User: This site asks a binder to cover exposed greasy side chains, from methionine, phenylalanine and isoleucine, while also satisfying the polar groups beside them. The target is a bacterial PTS EIIB type-2 domain-containing protein, and the binder is an 84-residue minibinder.

Target: MKILAVCGSGLGSSFMLEMNVQQILGELGVSGIEVEHSDLSSATPDSADLFIAAKDIAEGMGHLGEVIVIESIIDMDGLRAKLKEVLAQKGLL

Starting binder: SKEKFKDAFRNFLKENIPDEETVEELIREFEERVKNKSPDLTDEDYFIIFIDALVEFLKRGGITDKEDIRKFLRLARKYFLKVL

The two are predicted to dock like this:
């Protein structure tokens, strides 16, 4: 499984989101999930199995597939809660 | 405010980049990116603008190794959470 962290035009912010997702996966003890980052214009349906982005960016991602919508890329508690919910739903926790 | 975050980002950069000209150049880049933005930017909006400018600047300076970039991003995240 591959997760793609997506932000608007800035690669620094998508890189930060990727880094935060990887940290949380490590804290949850989850392995076997590849995480990468991209700007929105570079993302395609084939880029990943699952996408994660803040709400304003996610509104432009309806063509890509399943998107995890978050409130903040640096709110680790919110990000952890959302990732736990989605991964449990998929049987990966 | 913009001035609060500019000062905080300058201090962060001075702790991590020894060349003062480089620090001020990155601060000018941050200012340019904020210049045409809404006055209603949140604290996170300022941080996002800064880390986008930081990563672009590092890459232009030849720092393209992902782990080196991650080190700067971890320091920036830690500093931002501590100051705010």
């Amino acid at each position: 499984m591959k997760i793609l962290a997506v932000c608007g035009s800035g690669l620094g912010s998508s890189f930060m989101l990727e880094m935060n997702v990887q940290q949380i996966l490590g804290e949850l003890g989850v392995s076997g999930i590849e995480v990468e980052h991209s700007d929105l214009s570079s993302a395609t349906p084939d880029s990943a199995d699952l996408f994660i982005a803040a709400k304003d960016i996610a509104e432009g991602m309806g063509h890509l597939g399943e998107v995890i919508v978050i409130e903040s890329i640096i709110d680790m508690d919110g990000l952890r809660a959302k990732l736990k919910e989605v991964l449990a739903q998929k049987g990966l926790l | 405010s913009k001035e609060k975050f500019k000062d905080a980002f300058r201090n962060f950069l001075k702790e991590n980049i020894p060349d003062e000209e480089t620090v001020e150049e990155l601060i000018r880049e941050f200012e340019e990116r904020v210049k045409n933005k809404s006055p209603d930017l949140t604290d996170e909006d300022y941080f996002i603008i800064f880390i986008d400018a930081l990563v672009e600047f590092l890459k232009r300076g030849g720092i393209t190794d992902k782990e080196d970039i991650r080190k700067f991003l971890r320091l920036a995240r830690k500093y931002f959470l501590k100051v705010l």

Expert: The binder faces that surface with its third and fourth helices. All structures and binding changes here are computed, with no measurement to confirm them. Each step is compared with the parent, the best design so far.

User: The first step is D52A with R77Y. Binder Asp52 touches target Gly10 and hydrogen-bonds to the Gly12 and Ser13 backbone and the Ser13 side chain. Binder Arg77 lies against target Met16 and hydrogen-bonds to Asn20 and Gln23. Does the variant bind more tightly?

Expert: No, predicted binding is far weaker, and no reliable pose emerges. Alanine cannot replace the carboxylate's hydrogen bonds, a plausible cause, though Tyr77 may contribute.

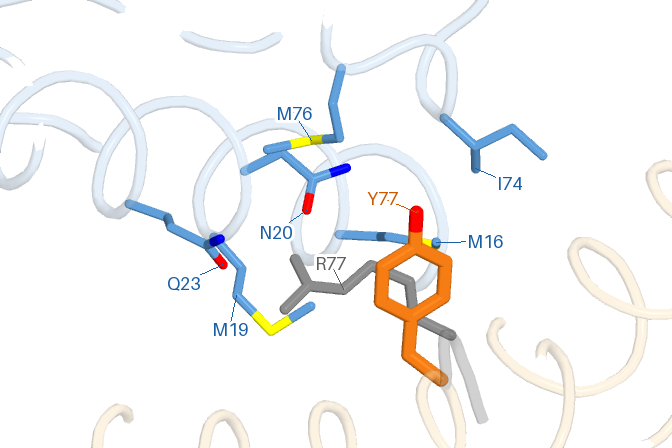
R77Y near target Met16, Asn20 and Gln23, with the old side chain gray, the new one orange and target residues blue. Here and below, any dashes link polar atoms that lie close in one sampled model; some don't hold up in repeat predictions, and the text doesn't count them.

User: Binder Ile69 touches target Phe15, and Leu73 covers target Phe15, Met16 and Met19. Keep or cut I69Y with L73D?

Expert: Cut; modelled binding worsens sharply. Tyr69 reaches all three of those target residues, while Asp73 touches Met16 and hydrogen-bonds to Asn20. Binder Glu44, Lys66 and Arg77 each lose an interaction. A charge on this greasy patch is probably costly.

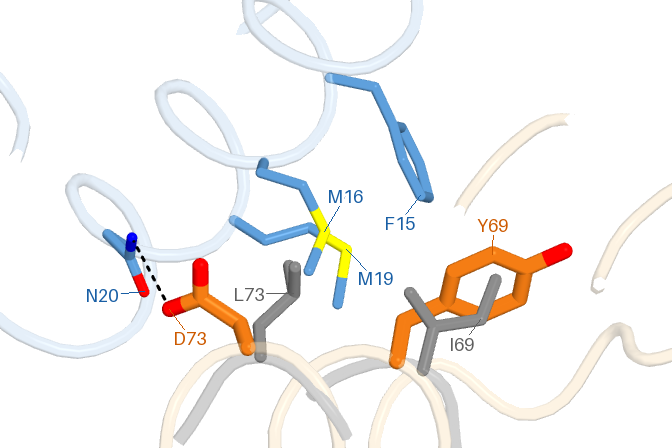
L73D and I69Y by target Phe15, Met16, Met19 and Asn20, with the old binder laid onto the new pose.

User: Would K66Y with L73Y improve on the parent? Binder Lys66, like Leu73, rests on target Phe15.

Expert: No, it is a large predicted setback, with no trustworthy pose. Two aromatic rings may be too bulky around the target's Phe15.

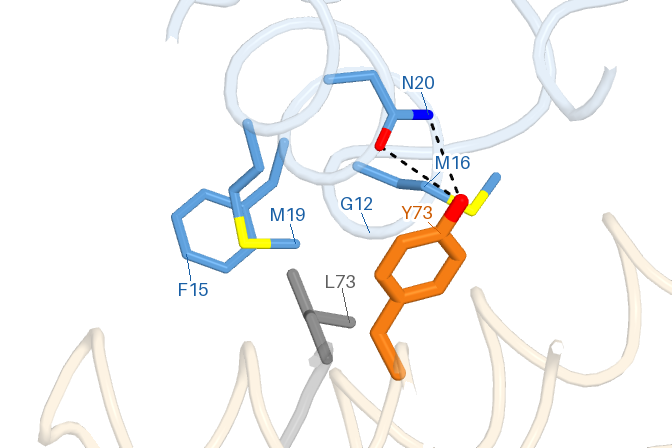
L73Y beside target Phe15, Met16 and Met19.

User: Binder Arg70 contacts target Phe15 and Met19 and forms a salt bridge with Glu18. With R70G and R77K, which shortens the side chain bonded to target Asn20 and Gln23, would the binder hold more firmly?

Expert: Yes, more firmly in the model, so this becomes the parent. Gly70 only grazes the target, but binder Lys66 takes over the bridge to Glu18. Lys77 keeps target Met16 and Asn20, drops Gln23 and adds Met76. The handover may offset losing Arg70, but neither mutation can be credited alone.

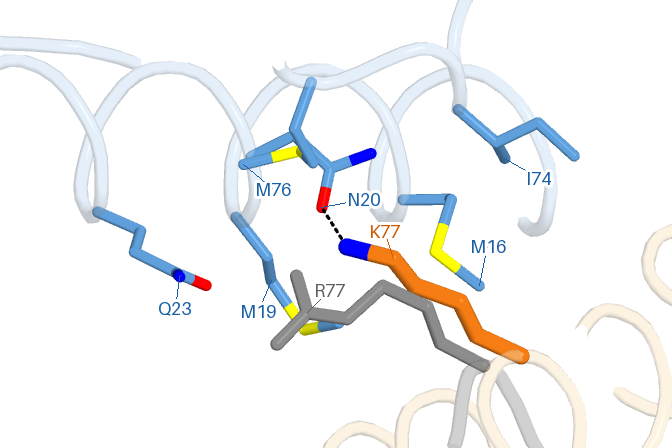
R77K among target Met16, Asn20, Gln23 and Met76.

User: I only want variants that improve binding. Does F47L with I51E qualify? Binder Phe47 sits on target Met16 and Ile74, and Ile51 on target Gly12, Ser13 and Met16.

Expert: It doesn't; expected binding falls steeply, and the pose is uncertain. Burying a glutamate and shrinking the neighboring hydrophobe could both hurt.

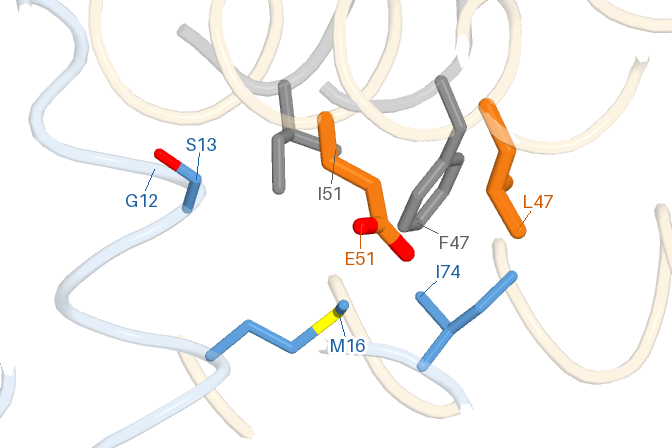
I51E and F47L near target Gly12, Ser13, Met16 and Ile74.

User: Binder Glu44 hydrogen-bonds to target Ser72 and the Ile73 backbone and touches Ile74. Binder Val55, like Ile51, meets target Gly12. If E44D, I51M and V55Y were the only differences, would binding stay the same?

Expert: No, it is predicted to increase, and all three carry forward. Asp44 keeps both hydrogen bonds and leans on target Ile73, Met51 covers Gly12 and Met16, and Tyr55 adds Leu11. Binder Phe47 gains target Ile73, and binder Leu84 gains Ile74. Broader hydrophobic coverage may explain the joint gain.

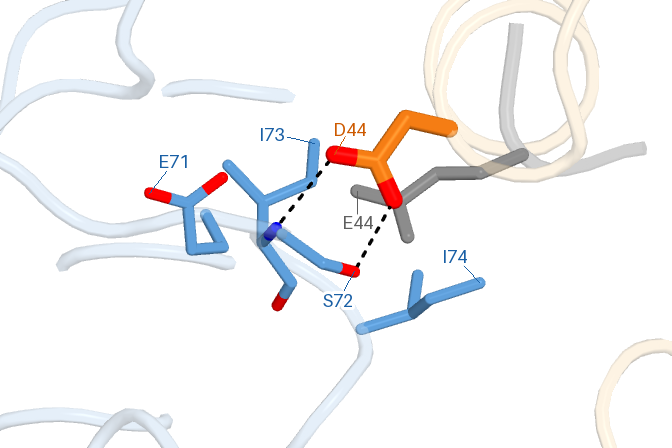
E44D beside target Ser72, Ile73 and Ile74.

User: Does D52R with F80L bind more tightly? Binder Asp52 still bonds to target Gly12 and Ser13, while Phe80 only brushes target Ile74.

Expert: No, computed binding is much weaker, without a dependable pose. Backbone amides at the start of a helix generally welcome a negative charge, so arginine is the likelier culprit.

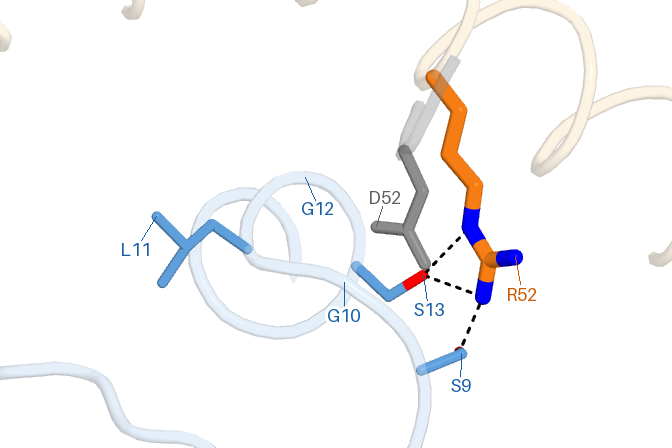
D52R by target Gly10, Gly12 and Ser13.

User: What is the call on I69R with F80I, replacing the binder's contact with target Phe15 and its light touch on Ile74?

Expert: Cut; the prediction is far worse. Arg69 hardly reaches Phe15, and Ile80 makes no lasting contact. Binder Tyr55 picks up Phe15, but Asp44 loses target Ile73 and Phe47 loses Met16. The hydrophobic fit seems to loosen widely.

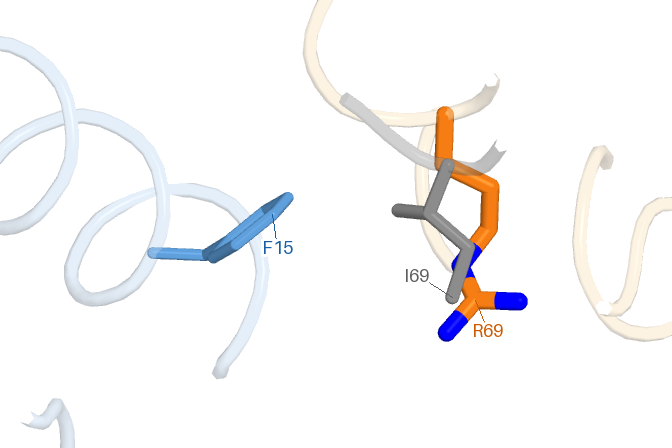
I69R next to target Phe15.

User: Binder Gly70 skims target Phe15, and Lys77 touches target Met16 and bonds to Asn20. Would G70I with K77V be an improvement?

Expert: No, a major setback in the model. Ile70 contacts target Phe15, Met16 and Met19, Val77 contacts Met16 and Ile74, and binder Arg74 bonds to Asn20 and Gln23. Yet binder Asp44 loses its backbone bond to target Ile73. The added contacts may come at the price of shifting the binder.

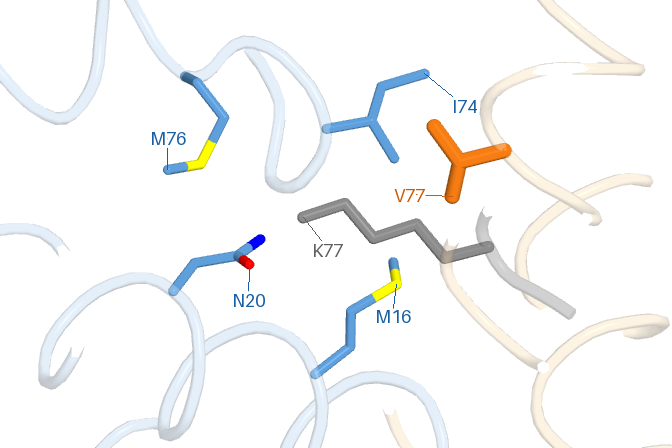
K77V among target Met16, Asn20 and Ile74.

User: Would D44W with K66P hold more firmly? Binder Asp44 bonds to target Ser72 and Ile73, and Lys66 contacts target Phe15 and Glu18.

Expert: No, far less firmly by prediction, and no convincing pose remains. Both carboxylate bonds and the salt bridge become impossible, and proline may also disturb the helix.

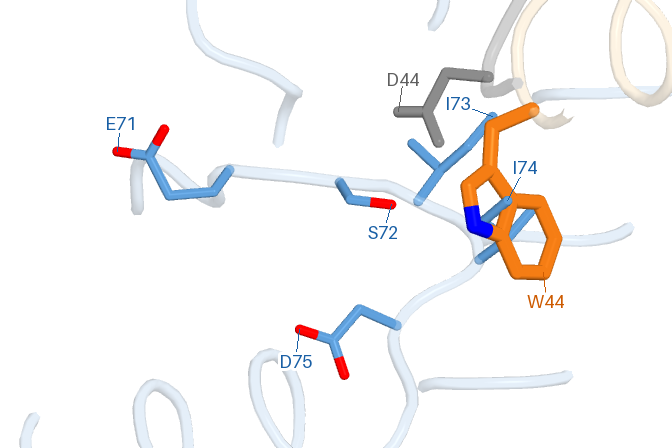
D44W near target Ser72, Ile73 and Ile74, with the variant laid onto the earlier design's pose.

User: Does D52F with L73E qualify as a gain? Binder Asp52 bonds to target Gly12 and Ser13, and Leu73 now covers target Phe15 and Met16.

Expert: It doesn't; modelled binding drops heavily, with no reliable placement. A ring at the polar site and a charge at the greasy one both look mismatched.

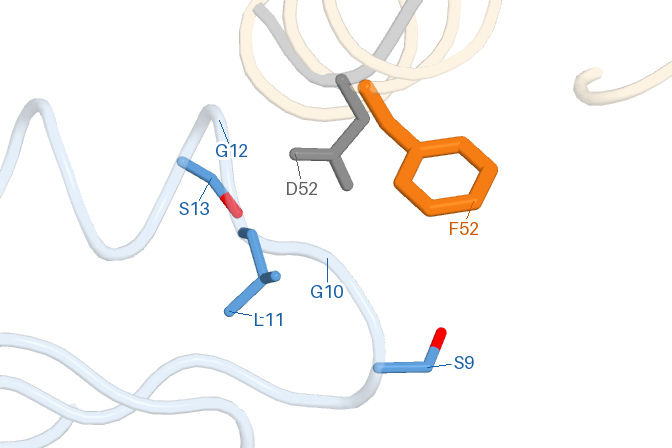
D52F near target Gly10, Gly12 and Ser13, with the variant laid onto the earlier design's pose.

User: Binder Ile69 and Leu73 share target Phe15, and Leu84 touches target Ile74. Would I69V, L73A and L84E leave binding unchanged?

Expert: No, it is expected to decrease greatly. Val69 keeps Phe15, but Ala73 and Glu84 lose steady contact, and binder Asp44 slips from target Ile73 to Ile74. Stripping hydrophobic cover probably unseats the binder.

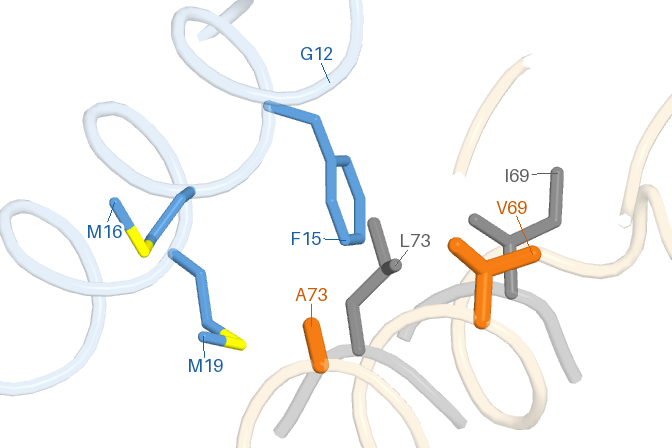
L73A and I69V by target Phe15, Met16 and Met19.

User: Is D52I with K77Q tighter? These binder positions hydrogen-bond to target Gly12 and Ser13, and to Asn20, respectively.

Expert: No, predicted binding is far weaker, and the pose is unresolved. Glutamine can still hydrogen-bond and isoleucine's side chain cannot, so suspicion falls on position 52.

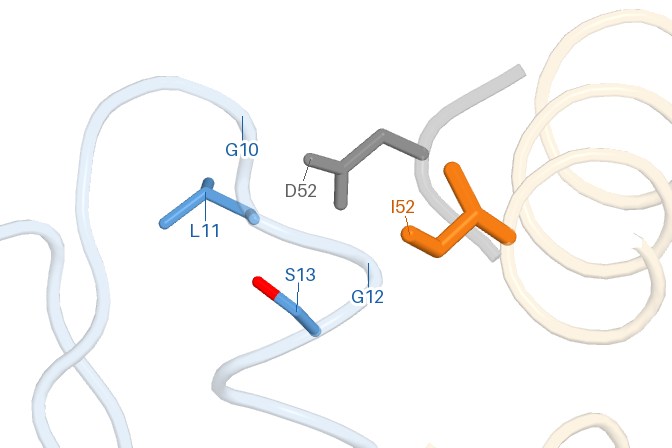
D52I beside target Gly10, Gly12 and Ser13.

User: Keep or cut P18I with M51S? Binder Pro18 sits in a loop without stable target contact, and Met51 covers target Gly12 and Met16.

Expert: Indifferent; computed binding is about flat, so the parent stays. Ile18 makes no stable contact either, and Ser51 touches target Gly12, Ser13 and Met16. Position 51 apparently tolerates a small neutral residue.

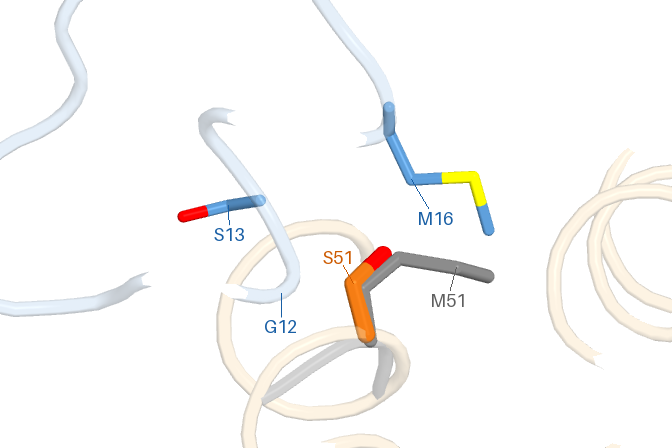
M51S near target Gly12, Ser13 and Met16.

User: Binder Phe47 spans target Met16, Ile73 and Ile74. Binder Leu73 covers target Phe15 and Met16, and Arg74 grazes target Met16 and Met19. Would F47L, L73M and R74F improve things?

Expert: No, the model shows a large setback. Leu47 retains only target Ile74, Met73 touches Gly12 and Phe15, and Phe74 finds no steady partner. All three thus lose the target's Met16, a possible cause that cannot be pinned on one mutation.

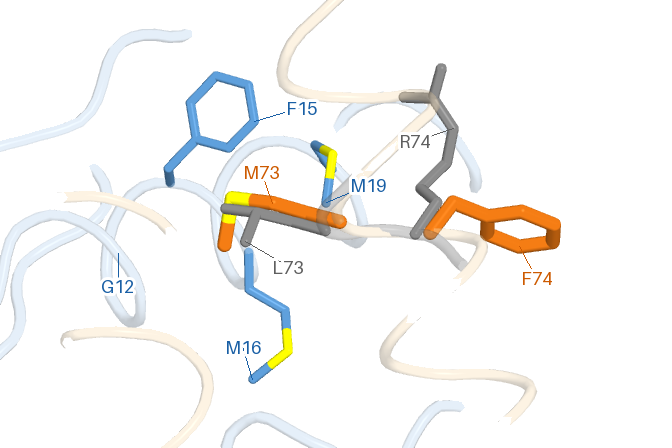
L73M and R74F near target Gly12, Phe15, Met16 and Met19.

User: Would D52E with Y55R grip more firmly? Binder Asp52 bonds to target Gly12 and Ser13, and Tyr55 lies on target Leu11 and Gly12.

Expert: No, the predicted grip is much weaker, with no credible pose. Glutamate keeps the charge but may be too long, although trading the tyrosine ring for arginine could also be responsible.

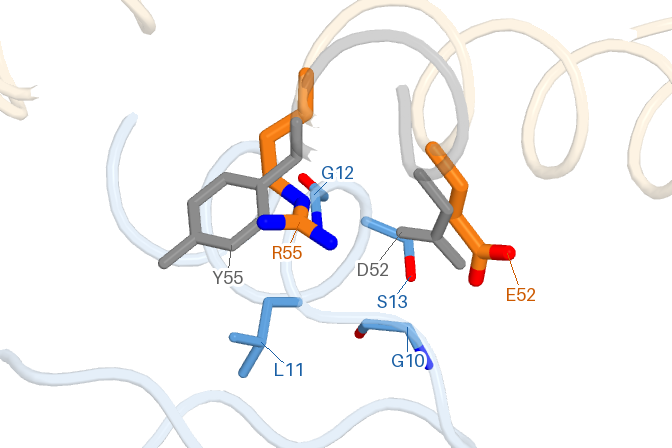
D52E and Y55R by target Gly10, Leu11, Gly12 and Ser13.

User: Binder Asp43 brushes target Ile74, and Lys66 contacts target Phe15 and bridges to Glu18. Does D43E with K66R qualify?

Expert: It doesn't; expected binding is flat, and the parent stands. Glu43 and Arg66 reproduce the old contacts, which suggests that either positive side chain serves at 66.

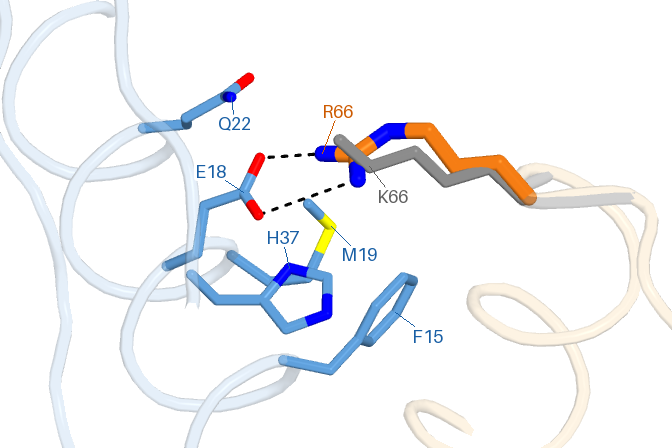
K66R near target Phe15 and Glu18.

User: Binder Leu73 covers target Phe15 and Met16, and Lys77 meets target Met16 and Asn20. With only L73M and K77Q, would binding remain the same?

Expert: No, it is predicted to increase, so both are kept. Met73 spans target Gly12, Phe15 and Met16, Gln77 preserves the Met16 contact and Asn20 bond, and binder Tyr55 adds Phe15. Flexible methionine may fit the patch better, though the pair shares the credit. Both appeared in earlier losing variants, which points to their companions there.

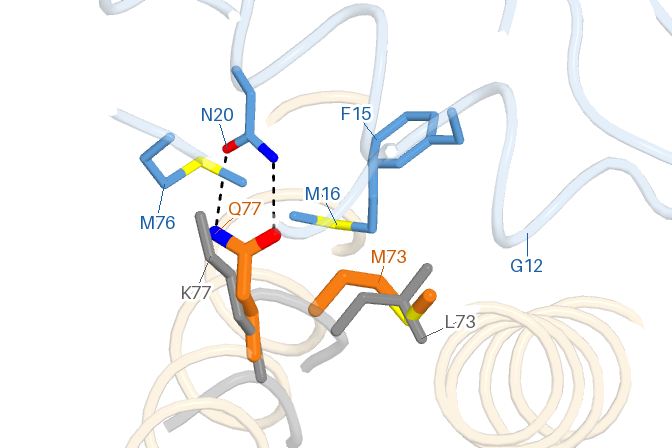
L73M and K77Q among target Gly12, Phe15, Met16 and Asn20.

User: Which design is best overall, and what does this target want?

Expert: That one, carrying E44D, I51M, V55Y, R70G, L73M and R77Q relative to the start. It is predicted to bind far better than the starting binder, with a confidently modelled interface.

Final binder: SKEKFKDAFRNFLKENIPDEETVEELIREFEERVKNKSPDLTDDDYFIIFMDALYEFLKRGGITDKEDIGKFMRLAQKYFLKVL

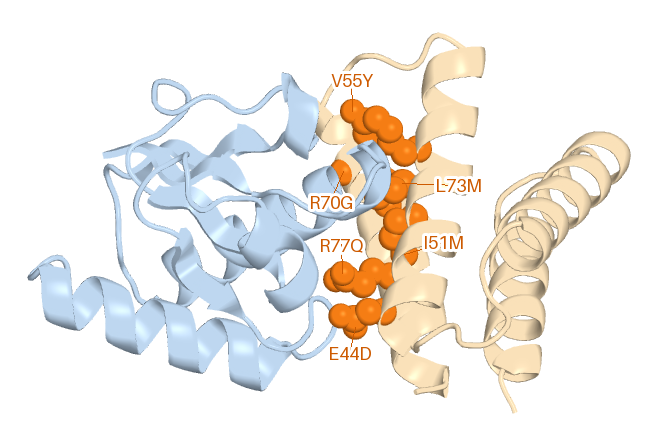
The whole final complex, with the target pale blue, the binder pale orange and side chains that differ from the start as orange spheres.

The predictions favor two acidic anchors on the binder: Asp52 against target Gly12 and Ser13, and Asp44 against target Ser72 and the Ile73 backbone. Every variant replacing Asp52 loses its reliable pose, though each carries a second mutation.

They also favor hydrophobic cover: binder Phe47 over target Met16, Ile73 and Ile74, Tyr55 over Leu11 and Gly12, Ile69 on Phe15, and Met73 across Phe15 and Met16. Binder position 51 accepts methionine or serine. At the rim, they favor lysine or arginine at 66 for target Glu18, glycine at 70, and a polar residue such as glutamine at 77 for target Asn20.

They argue against replacing Asp52, shrinking Phe47, putting charges at 51, 69 or 73, making 73 tiny or aromatic, and adding contacts at the expense of an anchor's hydrogen bonds.